Q: What surface of the bacterial carrier domain-containing protein does this 68-residue minibinder cover?

The target sequence is MSYFRGVQRPELVSMEAIVKRYLSERLLIEFDGESGVDADSDLFQLGLMDSQAYVELIQFVEREFGLRFTDEELLSNVVVSLSGIVSLVSGAMDERARQNALRG

The starting binder is SNTTEDEYKLAKRIYKIFKKHYEALKNGEAPDSDLSPEEIKEQIEYFKNVLKDFEKLIKKYEEQLKQQ

In silico complex, binder last:
Amino acid sequence: MSYFRGVQRPELVSMEAIVKRYLSERLLIEFDGESGVDADSDLFQLGLMDSQAYVELIQFVEREFGLRFTDEELLSNVVVSLSGIVSLVSGAMDERARQNALRG
Amino acid sequence: SNTTEDEYKLAKRIYKIFKKHYEALKNGEAPDSDLSPEEIKEQIEYFKNVLKDFEKLIKKYEEQLKQQ
Repeated sequence: MSYFRGVQRPELVSMEAIVKRYLSERLLIEFDGESGVDADSDLFQLGLMDSQAYVELIQFVEREFGLRFTDEELLSNVVVSLSGIVSLVSGAMDERARQNALRG
Repeated sequence: SNTTEDEYKLAKRIYKIFKKHYEALKNGEAPDSDLSPEEIKEQIEYFKNVLKDFEKLIKKYEEQLKQQ
């Protein structure tokens, strides 16, 4: 029970690093203990992100990971956080892979 | 690269999605939610503010595109 889904897959670590770098470099969002902003912080609620920044983030993520999010996927991520975006991306990539395996 | 028109289209798409969710919350019809009444109230206020911000953004894009 204690050894479970908390072990990160290597691809999730890479996705997190890519999104985190984007947020840091393009949107000036710091993710360290001194800032009080962590992977689960709601960036919109904290005032660190606005609607334009969110649009740009979604476009970046779609381009970087070769995705086109569905309306349902976008709706499922109403809390804008680093971990939420990584989950959105990994979930969309897993679903696409599963659908490709079923084609035919 | 991203263009203003592409950003505008995405902003409008996200706005429609969030507005539909906001209306569902207000009508007590939020899908697949285990939220308490207090959490629902907080989400209504959250989406109300997010939608206001998107409305300003969409107006900004429309003005920019009109100048082209």

A: It covers a largely helical surface, where the target's F44, Y54, V55, I58, L74, L75 and V78 form a hydrophobic patch bordered by polar S51, Q52, E56 and D71. Binder helix 1 runs from target V55 toward L75, while helix 2 lies over F44 and S51. Every structure and outcome here is computed, not measured.

Q: What does A11L/F47P/F54M do to the starting binder?

A: It gives a poorer predicted binder. In helix 1, L11 gains a firmer hold on target V55, but in helix 2, P47 loses target V78 and M54 only grazes target S51 and F44. Proline may also disturb the helix, though no single change can be blamed.

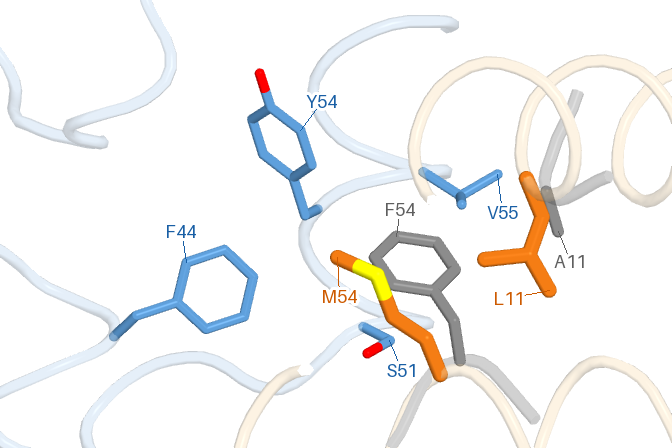
F54M and A11L near target F44, S51, Y54 and V55, with old side chains gray, new ones orange and target residues blue. Only one of the repeated predictions is pictured each time, with dashes for its possible hydrogen bonds; the text counts only contacts that most of the models share.

Q: What about N2R, in the binder's opening loop?

A: It is predicted to be harmless. N2 only brushes target Q59, and arginine finds no lasting partner. The starting binder remains the working design.

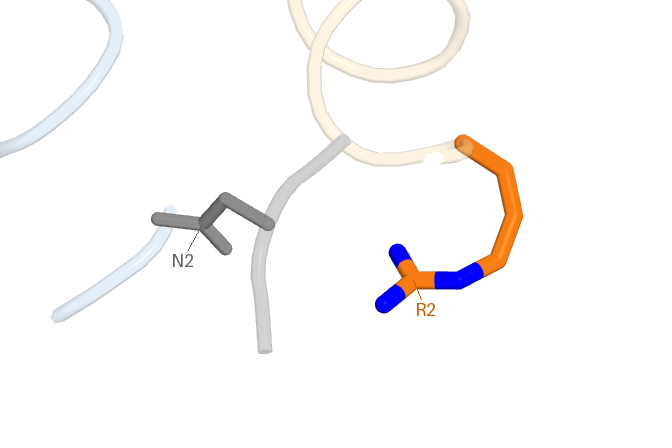
N2R, with the old binder laid onto the new pose and no target residue close enough to draw.

Q: And I17V, in helix 1?

A: The modelled interface improves, and this becomes the working design. Valine meets the same target residues as isoleucine, D71, L74 and L75, so the contacts do not explain the gain. A smaller side chain may simply fit more comfortably.

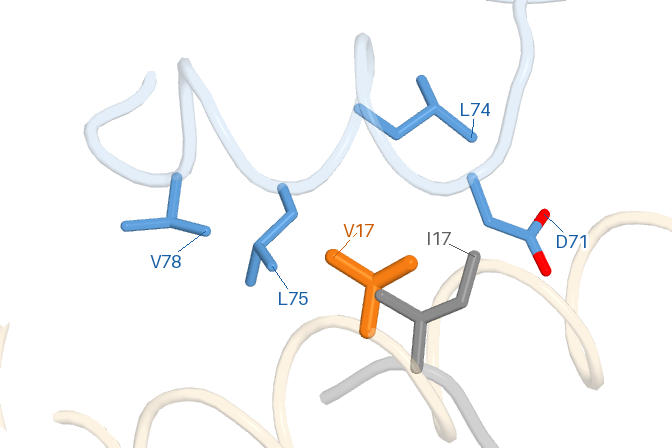
I17V beside target D71, L74, L75 and V78.

Q: How does D53F fare, in helix 2?

A: It comes out far behind in the prediction. Aspartate hydrogen bonds to both the side chain and backbone of target S51, whereas phenylalanine keeps only the bond from its own backbone. Binder V50 also loses target F44. Those bonds seem worth more than relief from the like charge of nearby target D50.

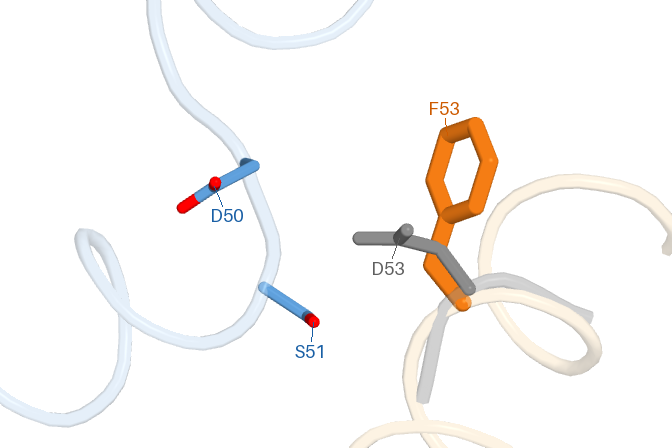
D53F beside target D50 and S51.

Q: What happens with I14W, in helix 1?

A: It is predicted to impair binding severely. Isoleucine rests against target Y54 and V55. Tryptophan keeps Y54 and reaches target I58 and L74, but gives up V55. Its large ring is probably too bulky to let the helix sit well.

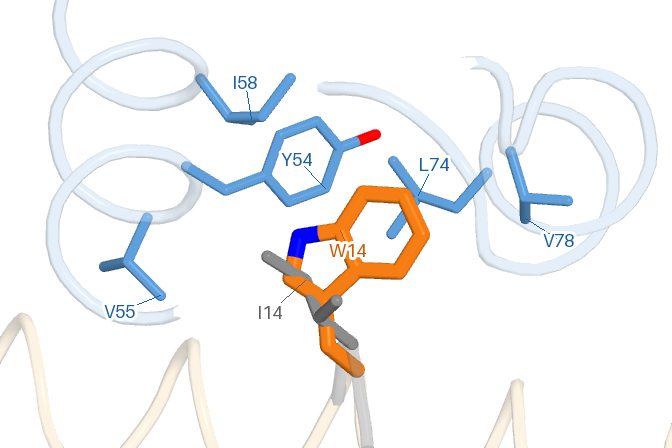
I14W among target Y54, V55, I58, L74 and V78.

Q: And the combination R13F/K20H/F54M?

A: This is a much poorer predicted binder. R13 forms a salt bridge with target D71 and a hydrogen bond to the backbone of target F69. Phenylalanine can make neither, and just leans on target D71 and L74. H20 loses target L75, while M54 keeps target S51. The lost polar bonds are a plausible cause, but are not isolated.

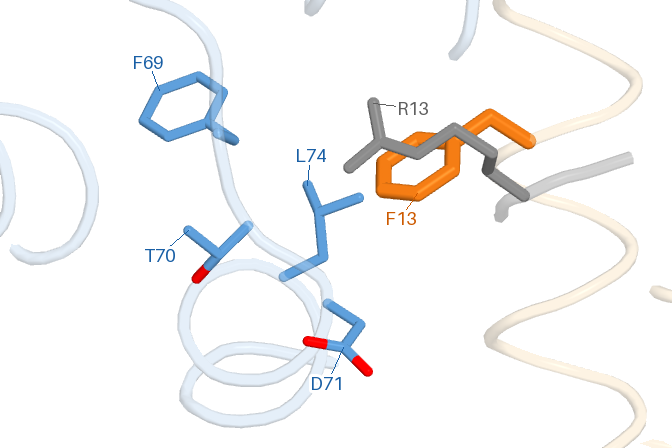
R13F near target F69, T70, D71 and L74.

Q: What does F54L do alone?

A: The modelled interface deteriorates sharply. Leucine still touches target S51, but binder V50 loses target F44. The aromatic ring may help position helix 2, a role its direct contact would not reveal.

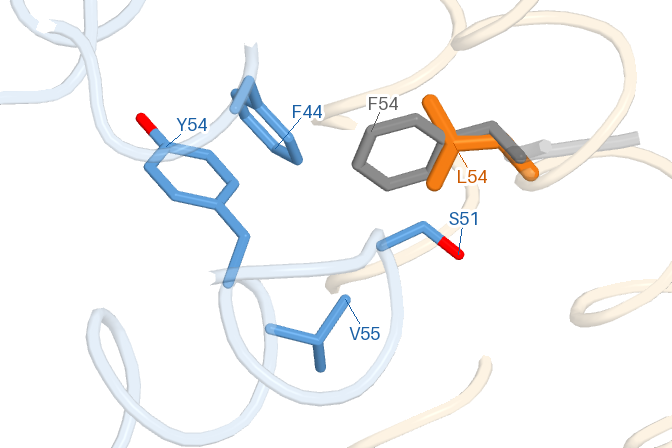
F54L near target F44, S51, Y54 and V55.

Q: How about E7K/S33P/Y46L?

A: It comes out ahead in the prediction, and all three changes join the working design. In helix 1, E7 sits near the like charge of target E56. Lysine turns that into a salt bridge, keeps target V55 and adds target Q59. L46 retains tyrosine's contacts with target F44 and Q45 but drops its hydrogen bond to target D42. Loop position 33 stays off the target. The charge reversal is an appealing explanation, though the credit cannot be divided.

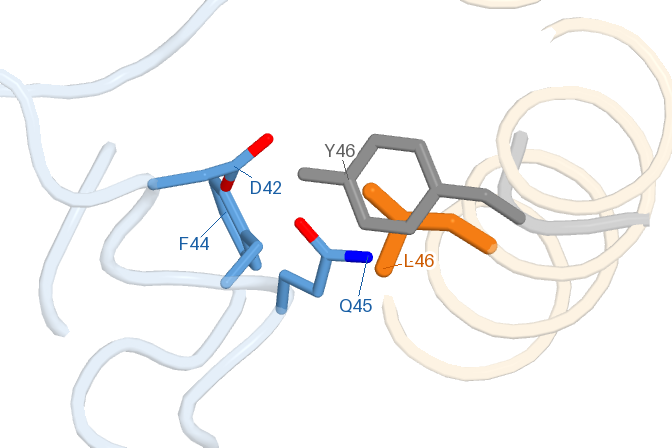
Y46L beside target D42, F44 and Q45.

Q: What follows from K7R/L10V/F54L?

A: The variant is predicted to be harmful. R7 hydrogen bonds to target Q59 but loses the bridge to target E56, so positive charge does not guarantee that pairing. V10 keeps target V55 and I58, and L54 keeps target S51. Binder R13 switches from target D71 to E62, and binder D53 loses part of its bonding to S51. F54L, already costly alone, may contribute.

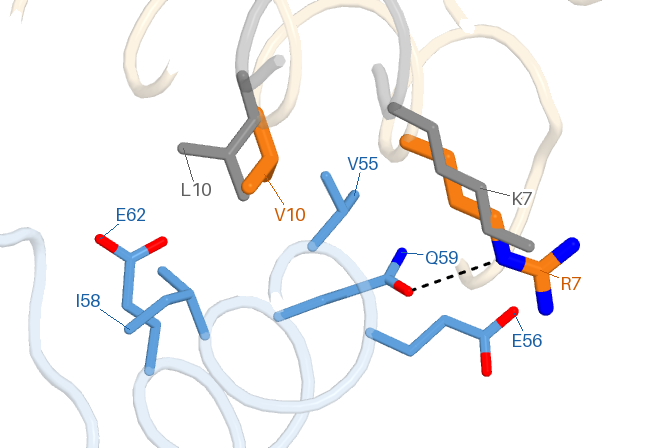
K7R and L10V near target V55, E56, I58, Q59 and E62.

Q: And F18L/D53N/L57I?

A: This variant falls behind in the prediction. In helix 1, F18 spans target F44, Y54 and V78, while leucine reaches only V78. N53 loses aspartate's hydrogen bonds to target S51, although the backbone of binder V50 picks one up. I57 preserves contact with target S51 and Q52. The losses at 18 or 53 could each matter.

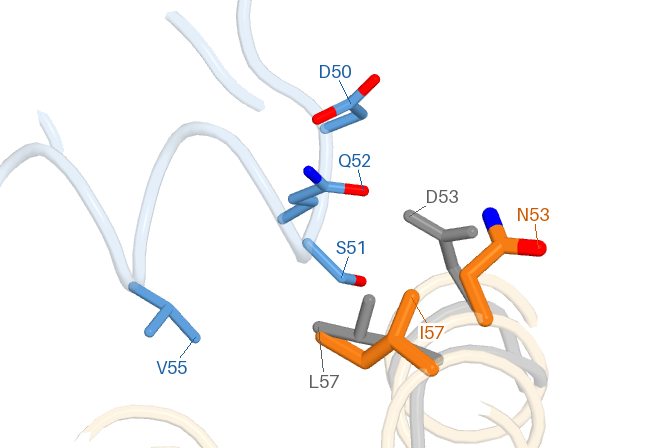
L57I and D53N near target D50, S51, Q52 and V55.

Q: Does K20M, in helix 1, make a difference?

A: The prediction is essentially level, so the change is not kept. Lysine lies against target L75 and methionine scarcely reaches it, suggesting that this contact contributes little.

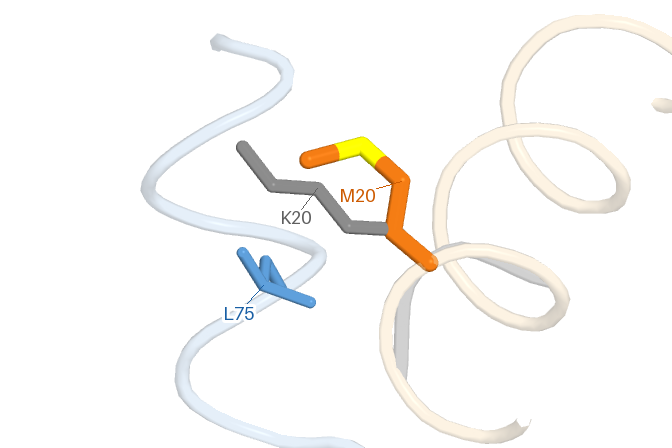
K20M beside target L75.

Q: What of L57S, in helix 2?

A: It is predicted to be harmless, and is not carried forward. Serine trades leucine's packing against target S51 and Q52 for a hydrogen bond to S51. Binder F18 loses target F44 and binder K60 loses its bond to Q52, so the new bond may offset those losses.

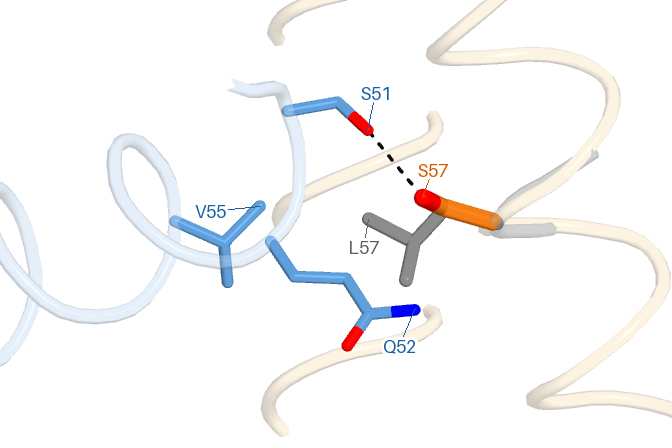
L57S near target S51, Q52 and V55.

Q: How does R13Y/D53Q/Y61R turn out?

A: It is a far poorer predicted binder. Y13 hydrogen bonds to target F69 and D71 but cannot form arginine's salt bridge. Q53 keeps bonds to target S51 that involve backbone, but loses the one between side chains. Position 61, in helix 2, only skims the target either way. Neutral replacements may not suffice at 13 or 53, though their effects are mixed here.

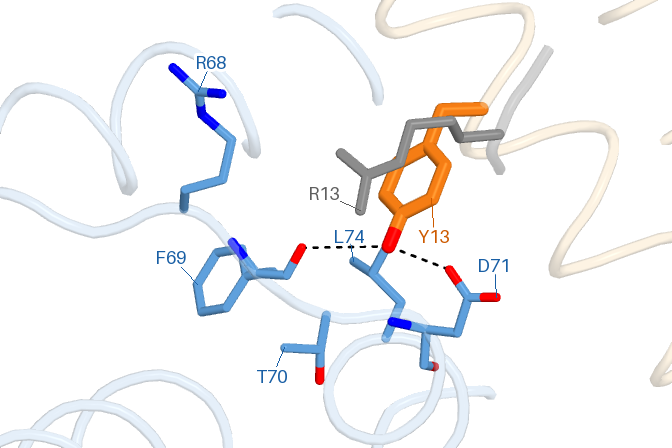
R13Y near target R68, F69, T70, D71 and L74.

Q: And F47S by itself?

A: The modelled interface holds steady, and the working design stays. Serine loses the ring's contact with target V78, which appears dispensable. The setback with A11L/F47P/F54M therefore probably reflects more than losing that contact.

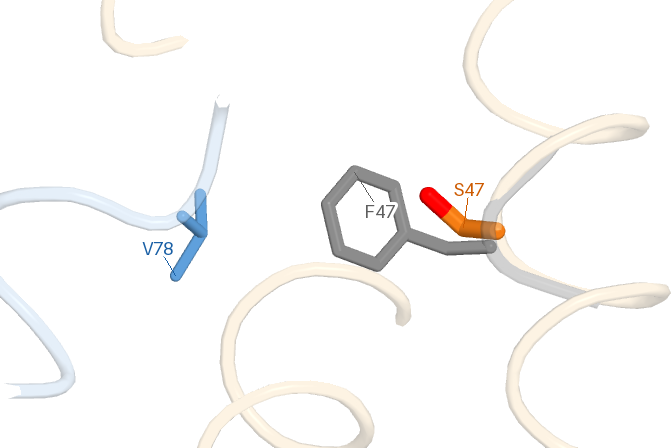
F47S beside target V78.

Q: What does N2R do in the current working design?

A: Again it is neutral in the prediction, and is not kept. Neither side chain holds on to the target.

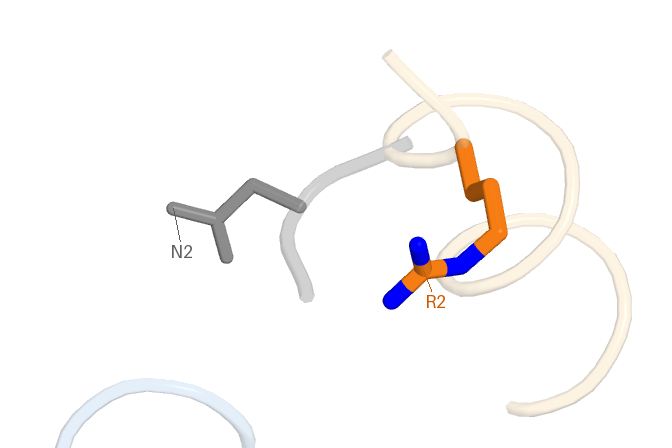
N2R, with the old binder overlaid on the new pose and no target residue near enough to show.

Q: What about F47M/N49K/K66A, all in helix 2?

A: This variant comes out about even and is not adopted. Methionine lets go of target V78, as serine does, while positions 49 and 66 have no lasting target contact before or after.

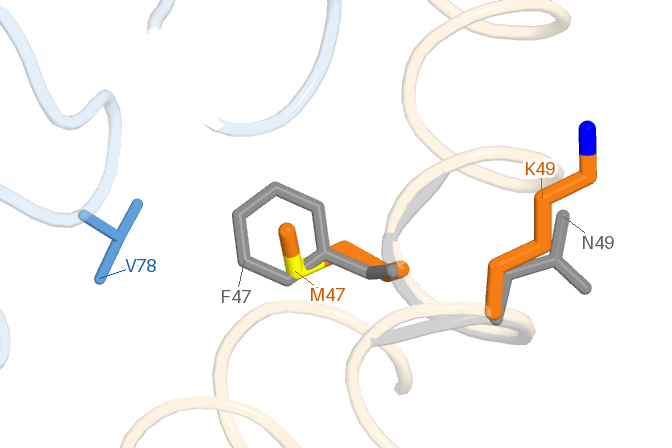
F47M and N49K, shown with target V78.

Q: And V17Q?

A: It is predicted to be harmless, so valine stays. Glutamine meets the same target D71, L74 and L75, while binder R13 gains L74 and binder K20 loses L75. Since this longer, polar residue does about as well, small size alone is unlikely to explain valine's edge over isoleucine.

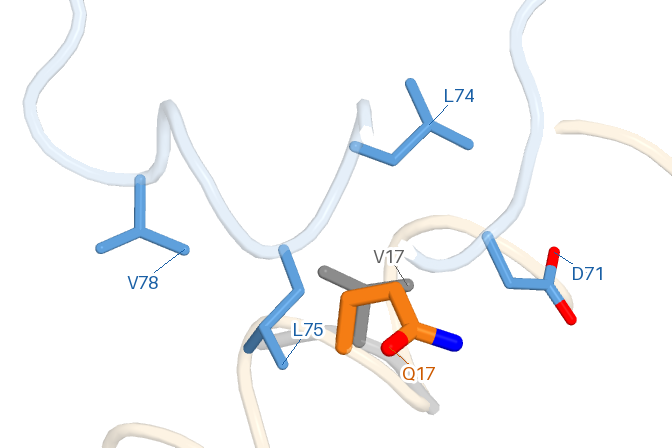
V17Q beside target D71, L74, L75 and V78.

Q: Which design is best overall?

A: The one carrying E7K/I17V/S33P/Y46L, a far better predicted binder than the start, with a confidently modelled interface.

Its sequence is SNTTEDKYKLAKRIYKVFKKHYEALKNGEAPDPDLSPEEIKEQIELFKNVLKDFEKLIKKYEEQLKQQ

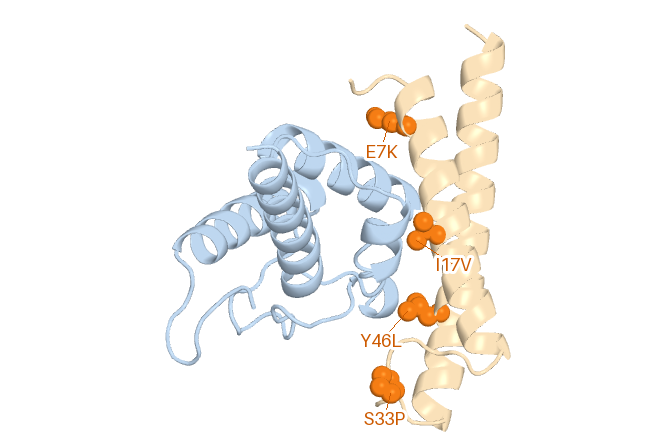
The final complex, target pale blue and binder pale orange, with side chains that differ from the start as orange spheres.

Q: What does this target want from a binder?

A: The predictions favor a well-fitted hydrophobic center with polar anchors around it. Binder I14 suits target Y54 and V55, F54 appears to need its ring, and D53 supplies hydrogen bonds to target S51. Position 17 does better with valine than isoleucine and also accepts glutamine.

On evidence from combined changes, they also favor binder K7 opposite target E56, R13 for target D71 and the F69 backbone, and aromatic F18 across target F44, Y54 and V78. Binder positions 2, 20, 47 and 57 tolerate substitution, though proline at 47 remains suspect. The predictions argue against tryptophan at 14, leucine at 54, phenylalanine at 53 and, less certainly, aromatic replacements for R13.